# Shaping a minibinder against acetylglutamate kinase

This site on acetylglutamate kinase from Enterobacterales poses a mixed chemical problem. A strand edge offers backbone hydrogen bonds, nonpolar side chains lie between that strand and a helix, and several arginines border the area. A binder has to cover the greasy surface without stranding polar groups away from water.

Target sequence: MMNPLIIKLGGVLLDSEEALERLFTALVNYRESHQRPLVIVHGGGCVVDELMKGLNLPVKKKDGLRVTPADQIGIITGALAGTANKTLLAWAKKHHIASVGLFLGDGDSVKVTQLDEALGHVGLAQPGSPKLINMLLENGFLPVVSSIGVTDDGQLMNRQRRSGGNRAGGDAGGRSDPAF

Starting minibinder, 75 residues: EDANFTAEEKKDRKDFLKDLVKAFFGAEDDDDFDLDSGDYDYTIKNGILTFEGEVDGREVLIVLDKNIIDLNVYR

A model of the two together, with the target as the first chain:
């Protein structure tokens, strides 16, 4: 099986129906003529920020990362691995793509540790087992992976990209991540 | 040229990048990234291809680096 092409989705893409339509049009066109598999990896777009605002929960950032206290990680997991992830699955279904929603911990696909105790539930990711993702790809499924992971001792962690000071800063942050 | 990629893998990532650039910026391209008709800017730097433009009042950034295509839509 060929190595998958990893499509990382960032910014407010999930909040734009036209951007989603453009993305899935490109996905459909590609899959019609290519056998190389794809994996989508995504954050939460505005869903996390909108949920925090609606719940009157504080948002704190340190060095471009969202500080994630223990009482917020459950809500953030629901926003990313629930709402955002299933929104992408719904778009895939609309475009007749058989997809599967995952988080980083499914099948031990990505190993996650705590990045910095001062940030709380913020994860550092490294490669894990390819077994589950490979099985899905070999059977023609599109894996859609949210950026929530879990440590070996069962702690949910938000794996983030640093929100740099400009548009190019998002690219720099994304390039420092060694896994998905 | 990355030693871990076949010629087919290199072509496939370029083809998907072309599909994304076409879908977002309206580029028409019959050969390897002939960029003559899109509403975007692009750069090539250290083997990283970056496409940047505005769609529906939002900035869009598409970056190809190795096997990763990073698609960002901004407010």
């Amino acid at each position: 099986m060929m190595n998958p092409l990893i499509i990382k989705l960032g910014g407010v893409l999930l909040d734009s129906e036209e951007a989603l339509e453009r993305l899935f049009t490109a996905l459909v066109n590609y899959r019609e003529s290519h056998q190389r598999p794809l994996v989508i990896v995504h954050g939460g777009g505005c869903v996390v920020d909108e949920l925090m605002k609606g719940l009157n929960l504080p948002v704190k950032k340190k060095d471009g990362l969202r500080v994630t206290p223990a009482d917020q990680i459950g809500i953030i997991t629901g926003a990313l691995a629930g709402t955002a992830n299933k929104t992408l699955l719904a778009w895939a279904k609309k475009h007749h793509i058989a997809s599967v929603g995952l988080f980083l911990g499914d099948g031990d696909s990505v190993k996650v540790t705590q990045l910095d105790e001062a940030l709380g539930h913020v994860g550092l990711a490294q490669p894990g087992s390819p077994k589950l993702i490979n099985m899905l790809l070999e059977n023609g499924f599109l894996p859609v992976v949210s950026s929530i992971g879990v440590t070996d001792d069962g702690q949910l962690m938000n794996r983030q990209r640093r929100s740099g000071g400009n548009r190019a800063g998002g690219d720099a942050g994304g390039r420092s991540d060694p896994a998905f | 040229e990355d030693a871990n990629f076949t010629a087919e893998e290199k072509k496939d990532r370029k083809d998907f990048l072309k599909d994304l650039v076409k879908a977002f910026f309206g580029a028409e391209d019959d050969d390897d990234f002939d960029l003559d008709s899109g509403d975007y800017d692009y750069t090539i730097k250290n083997g990283i291809l970056t496409f940047e433009g505005e769609v529906d009042g939002r900035e869009v950034l598409i970056v190809l680096d190795k096997n990763i295509i990073d698609l960002n839509v901004y407010r």

Every structure and binding effect described here is computed, not measured. In the starting model, the binder's helix lies against the target helix, and its fourth strand pairs with the target backbone from I6 to V12. Each mutant is made from the incumbent, the best design so far, and compared with it. Mutations always refer to the binder.

## 1. D19S and N72D

Binder D19, in the helix, rests on target A26, while binder N72, in the fourth strand, touches target G10. The mutant is predicted to bind worse than the incumbent and is dropped.

The serine only grazes target A26. The new aspartate forms a salt bridge with target R161, but binder E52 and E59 lose theirs with target R167. These losses may outweigh the gain, though neither mutation is isolated.

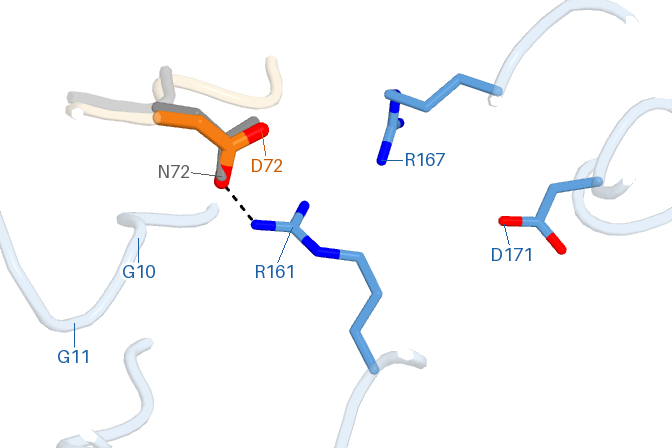
N72D, with the old side chain gray, the new one orange, and target residues including G10, R161 and R167 blue. These views use one predicted model apiece and draw its polar contacts as dashes; the text goes by what most predictions agree on, which may be fewer bonds.

## 2. E9Y

Binder E9, in the helix, hydrogen-bonds to the backbone of target N3 and meets target R36 through packing and a backbone hydrogen bond. The predicted effect of E9Y is unfavorable, so glutamate stays.

Tyrosine finds no lasting partner, and contacts with target M2 and A26 disappear too. The bulky ring probably cannot replace the polar links that position this end of the helix.

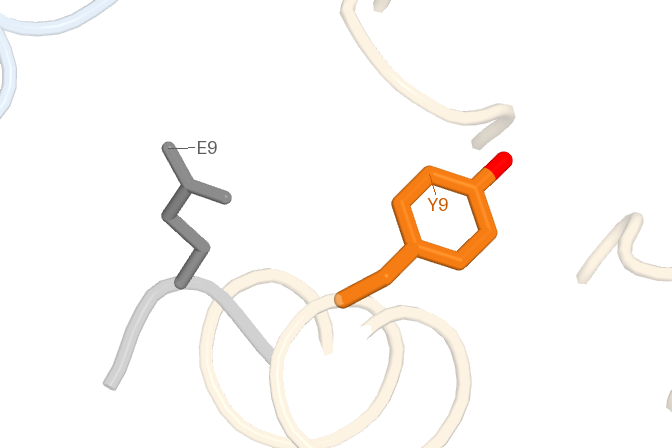
E9Y, with the old binder laid onto the new pose and no target residue near enough to draw.

## 3. I69T and N72D

In the fourth strand, binder I69 packs against target L5 and I7 and pairs with the backbone of target I6 and K8. Binder N72 touches target G10. This mutant is predicted to bind far worse and is discarded.

No reliable placement on the target emerges. Threonine may be too small and polar for this nonpolar patch. N72D also appears in the milder loss of mutant 1, which casts suspicion on I69T without isolating it.

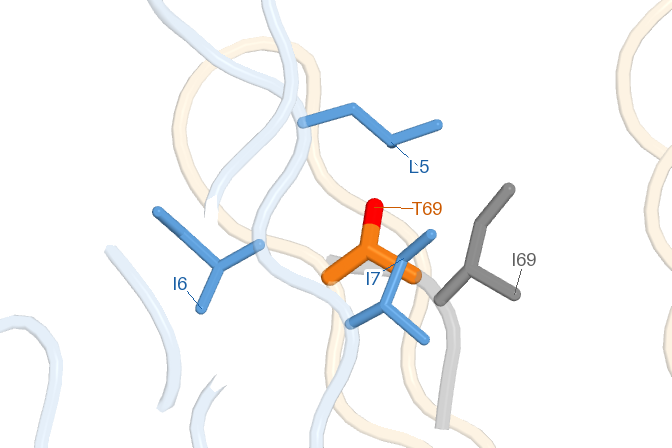
I69T beside target L5, I6 and I7.

## 4. D12A and F24I

In the binder helix, D12 lies against target Y30, H34 and R36, and F24 against target A19 and R22. The result is a far looser predicted binder, and the incumbent stays.

Its binding geometry is uncertain. Removing a carboxylate near an arginine and replacing a flat ring with a branched side chain could each contribute.

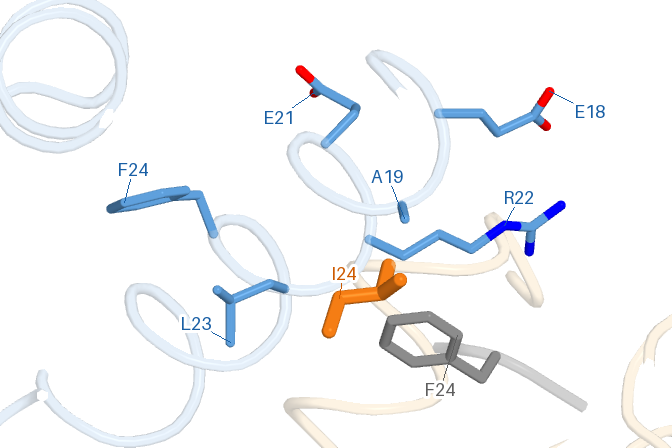
Binder F24I, laid onto the earlier design's pose, near target A19, R22 and L23.

## 5. E8Q and D12I

In the helix, binder E8 touches target M2, and binder D12 meets target Y30, H34 and R36. Predicted affinity falls, so neither mutation is kept.

Glutamine holds no steady contact, and isoleucine merely brushes target M2 and R36. Binder F24 gains target L23, but binder D19 and L20 leave target A26. Aspartate may suit the polar surroundings of position 12 better, although the two effects cannot be separated.

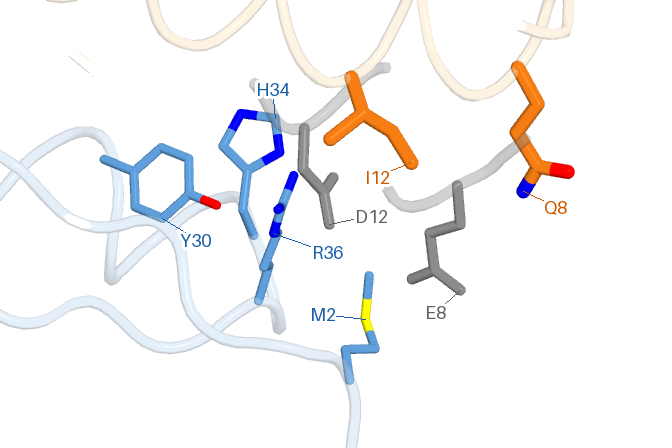
D12I and E8Q with target M2, Y30, H34 and R36.

## 6. E52P and N72S

Binder E52, in the second strand, forms a salt bridge with target R167, and binder N72 touches target G10. Against the incumbent, the prediction is far worse, and the pair is dropped.

Serine hydrogen-bonds to target R161, but proline has no stable partner. The binder shifts, and its D56 and E59 lose salt bridges to target R22 and R167. Proline lacks both a charge and a backbone NH, so it plausibly disturbs the sheet as well as the interface.

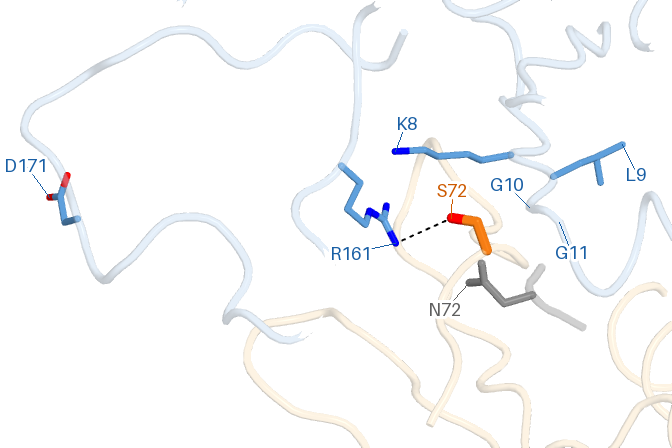
N72S near target G10, R161 and D171.

## 7. D70T

Binder D70, in the fourth strand, forms a salt bridge with target R161. The predicted effect of D70T is favorable, and this mutant becomes the incumbent.

Threonine gives up the bridge and packs against target K8. Binder N72 gains a hydrogen bond to the backbone of target G10, and binder D65 reaches target G174, while binder I69 loses its packing with target I7. Beta-branched residues favor strands, so threonine may steady the pairing enough to repay the lost bridge.

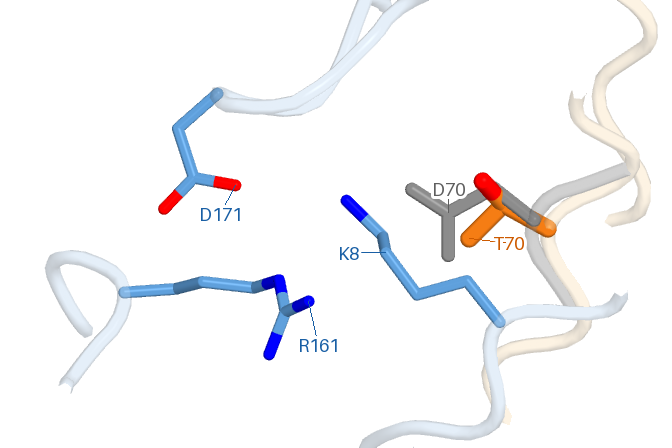
D70T with target K8, R161 and D171.

## 8. D65E

Binder D65, in the third strand, rests against target G174. The D65E mutant is predicted to bind about as well and is not adopted.

Glutamate only skims target G170, while binder L61 picks up target R167. These small changes may offset each other.

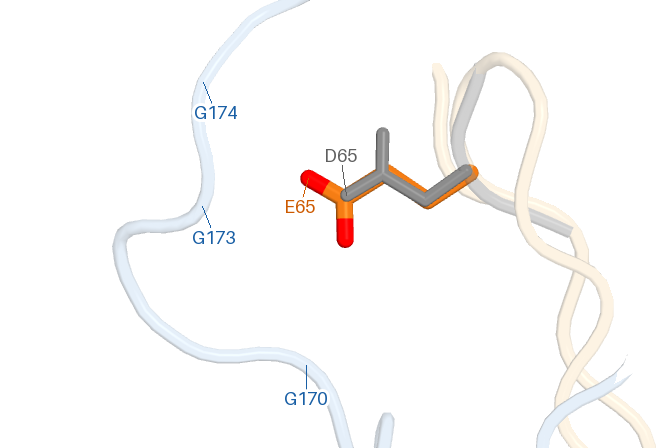
D65E beside target G170, G173 and G174.

## 9. L71R

Binder L71, in the fourth strand, pairs with the backbone of target K8 and G10 and nestles among target L9, L13 and L23. L71R gives a far looser predicted binder, so leucine stays.

The mutant has no dependable docked position. The likely cause is the cost of burying a long, charged side chain among three leucines.

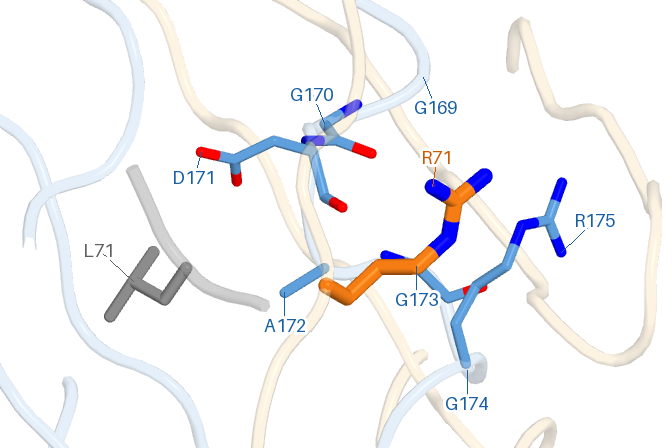
L71R, laid onto the earlier design's pose, with target G169 through R175.

## 10. E8R and F16L

In the helix, binder E8 touches target M2, and binder F16 contacts target L5, I7, A26, L27 and Y30. Predicted affinity rises, and both mutations join D70T in the incumbent.

Arginine still touches target M2, and leucine retains target L5, I7 and Y30. Binder F24 gains target L23 and binder N67 gains target L5, while binder D12 and D65 lose target H34 and G174, respectively. The smaller leucine may let neighbors settle closer, and the charge reversal may help this acidic binder, but neither can take sole credit.

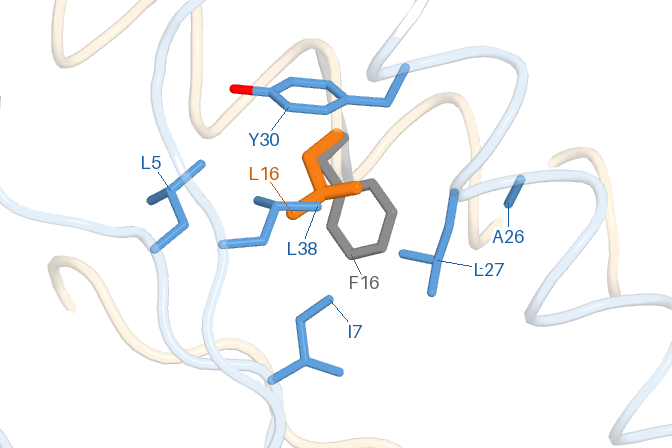
F16L among target L5, I7, A26, L27, Y30 and L38.

## 11. A23Q

Binder A23, in the helix, meets target R22 through packing and a backbone hydrogen bond. A23Q is predicted to be roughly equivalent to the incumbent, which stays.

Glutamine keeps these contacts and adds target T25 and A26. Binder D12 regains target H34, but binder V55, N67 and Y74 each lose a contact, which may cancel the benefit.

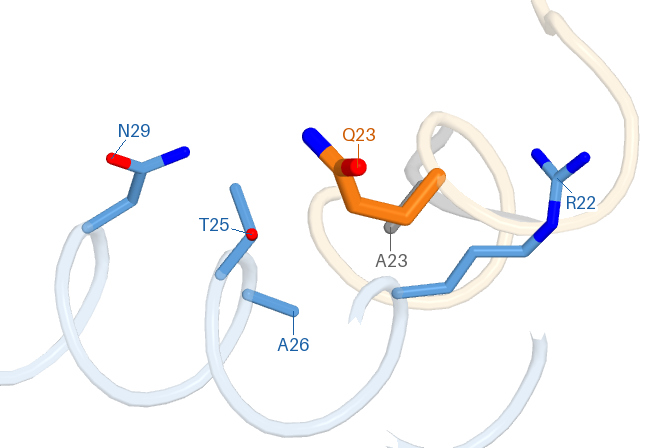
A23Q with target R22, T25, A26 and N29.

## 12. I69R and Y74I

In the fourth strand, binder I69 pairs with the backbone of target I6 and K8, and binder Y74 lies against target N166 and R167. The predicted effect is strongly unfavorable, and both mutations are dropped.

The modelled complex is too uncertain to assign contacts. As in mutant 3, a polar residue at position 69 may suit the nonpolar target strand poorly, though losing the tyrosine could also matter.

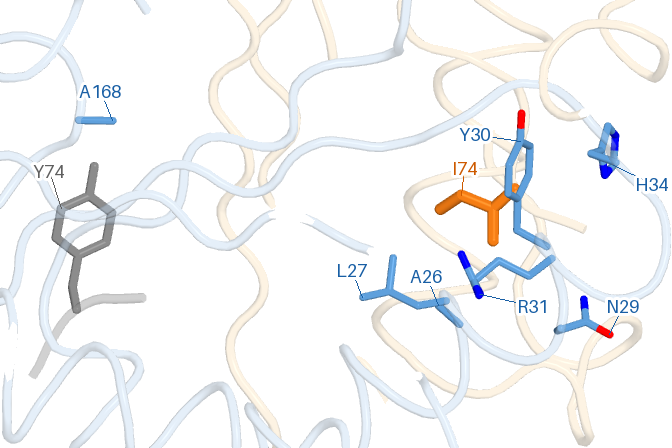
Y74I, laid onto the earlier design's pose, near target residues including A26, Y30 and H34.

## 13. R8Q

Binder R8, in the helix, touches target M2. The R8Q mutant is expected to bind much like the incumbent, so arginine remains.

Glutamine makes no persistent contact, and binder R75 leaves target V12. Arginine itself thus seems dispensable, suggesting that mutant 10 benefits from F16L, from removing the glutamate, or from both.

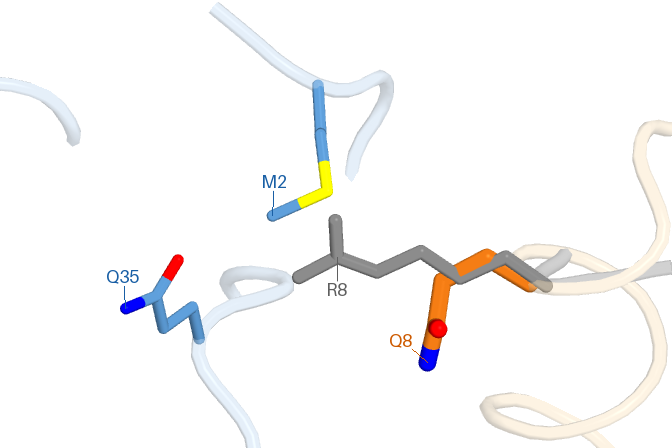
R8Q near target M2 and Q35.

## 14. I68T

Binder I68, in the fourth strand, packs against target I6 and K8. I68T gives about as tight a predicted binder as the incumbent and is not kept.

Threonine retains only target I6, and binder E59 loses its bridge to target R167. A small beta-branched residue appears sufficient here.

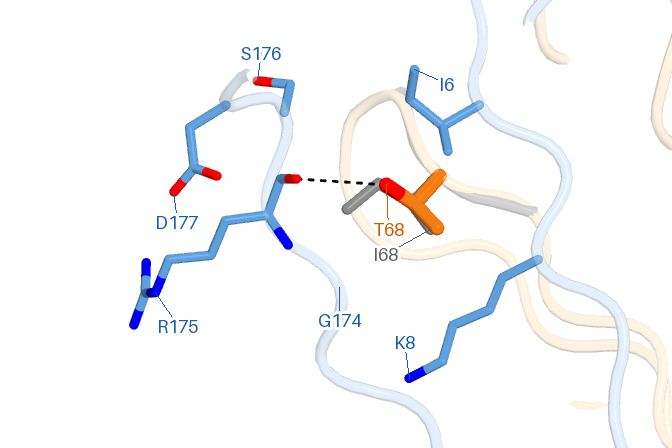
I68T with target I6, K8 and G174 through D177.

## 15. F5L

Binder F5, in the loop before the helix, has no regular target partner. Predicted affinity is about level, and the incumbent stands.

Leucine also stays clear of the target, which probably explains the tolerance, although binder N67 loses target L5.

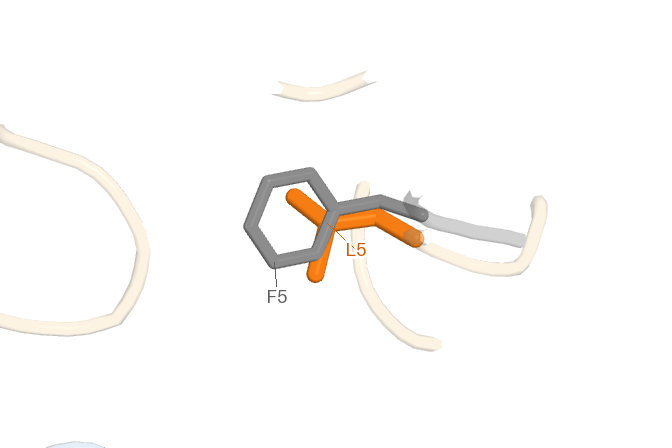
F5L, with no target residue near enough to draw.

## 16. K66Y and I68Y

Binder K66, in the loop before the fourth strand, touches and hydrogen-bonds to target S176. Binder I68 contacts target I6 and K8. The prediction is far worse than for the incumbent, so the pair is discarded.

Binder Y66 rests on target G174 instead. Binder Y68 keeps its partners and adds packing and a hydrogen bond to the backbone of target D177. However, binder E52 loses its bridge to target R167, and binder N67 and Y74 lose packing. The two large rings may gain local contacts by straining the wider interface.

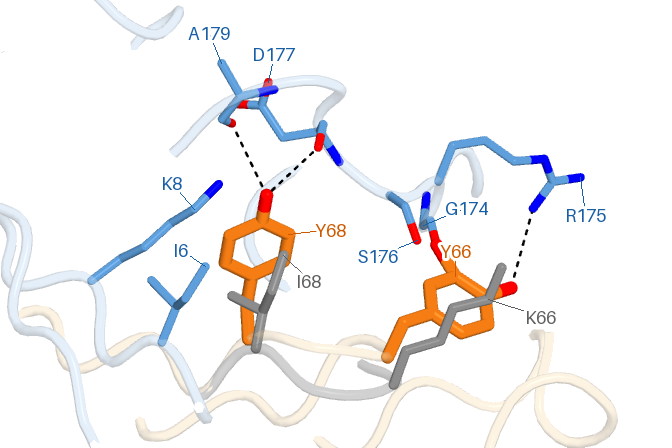
I68Y and K66Y near target I6, K8, G174, S176 and D177.

## 17. A23V and L71I

Binder A23 contacts target R22. Binder L71 pairs with the target strand and now packs against target L9 and L23. The mutations have little predicted effect and are not carried forward.

Valine adds target A26, while isoleucine preserves the backbone pairing but packs against target L13 instead. Elsewhere, gains such as a bridge from binder D12 to target R36 accompany several losses. Unlike arginine, isoleucine keeps position 71 nonpolar, probably why it is tolerated.

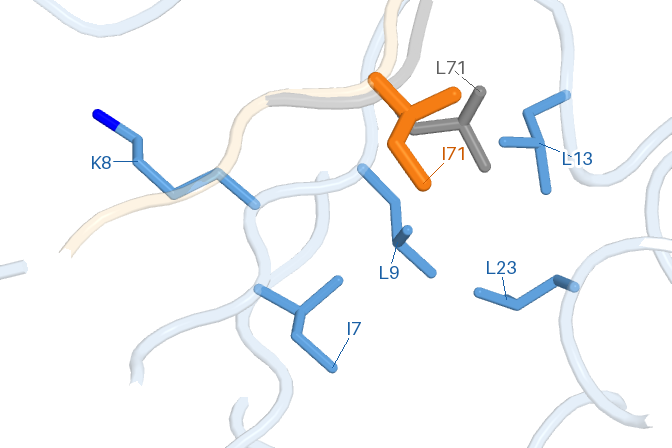
L71I with target I7, K8, L9, L13 and L23.

## 18. R58K

Binder R58, in the third strand, leans on target S16. The R58K mutant is predicted to bind about the same, and the incumbent is retained.

Lysine keeps the charge but hardly reaches target S16, suggesting that this contact contributes little.

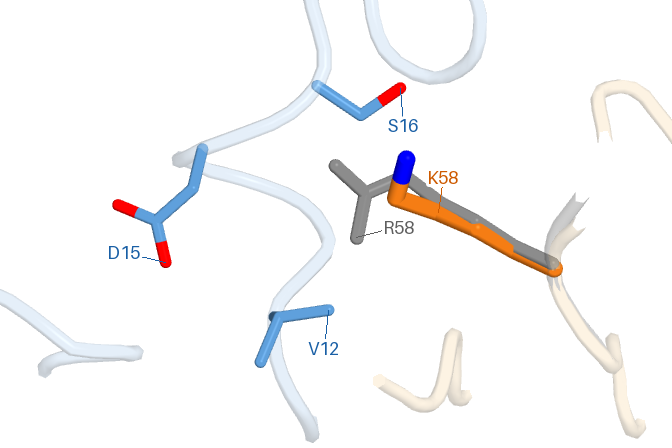
R58K near target V12, D15 and S16.

## The resulting design

The best design carries E8R, F16L and D70T and is predicted to bind far better than the start, with a confidently modelled interface.

Final sequence: EDANFTAREKKDRKDLLKDLVKAFFGAEDDDDFDLDSGDYDYTIKNGILTFEGEVDGREVLIVLDKNIITLNVYR

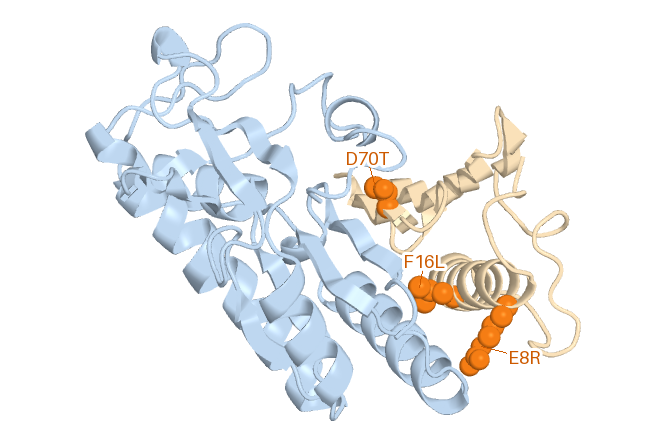
The final complex, with the target pale blue, the binder pale orange, and the side chains changed by E8R, F16L and D70T as orange spheres.

## What this target wants

The predictions favor a binder strand that pairs with the target backbone through binder positions 69, 71 and 73, each with an aliphatic side chain. Between them, threonine is preferred to aspartate at 70, even at the cost of a salt bridge. Neighboring position 68 accepts isoleucine or threonine.

On the binder helix, the favored design covers the nonpolar patch with L16, L20 and F24, and sets acidic E9 and D12 beside target R36. Binder E52, E59 and D56 supply carboxylates for target R167 and R22. Binder positions 5, 23, 58 and 65 tolerate the substitutions tried, and position 8 takes arginine or glutamine.

The predictions argue against arginine at binder position 71 and tyrosine at 9. On the evidence of paired mutations only, they also discourage polar residues at 69, proline at 52, replacing D12, F24, N72 or Y74, and placing large rings at both 66 and 68.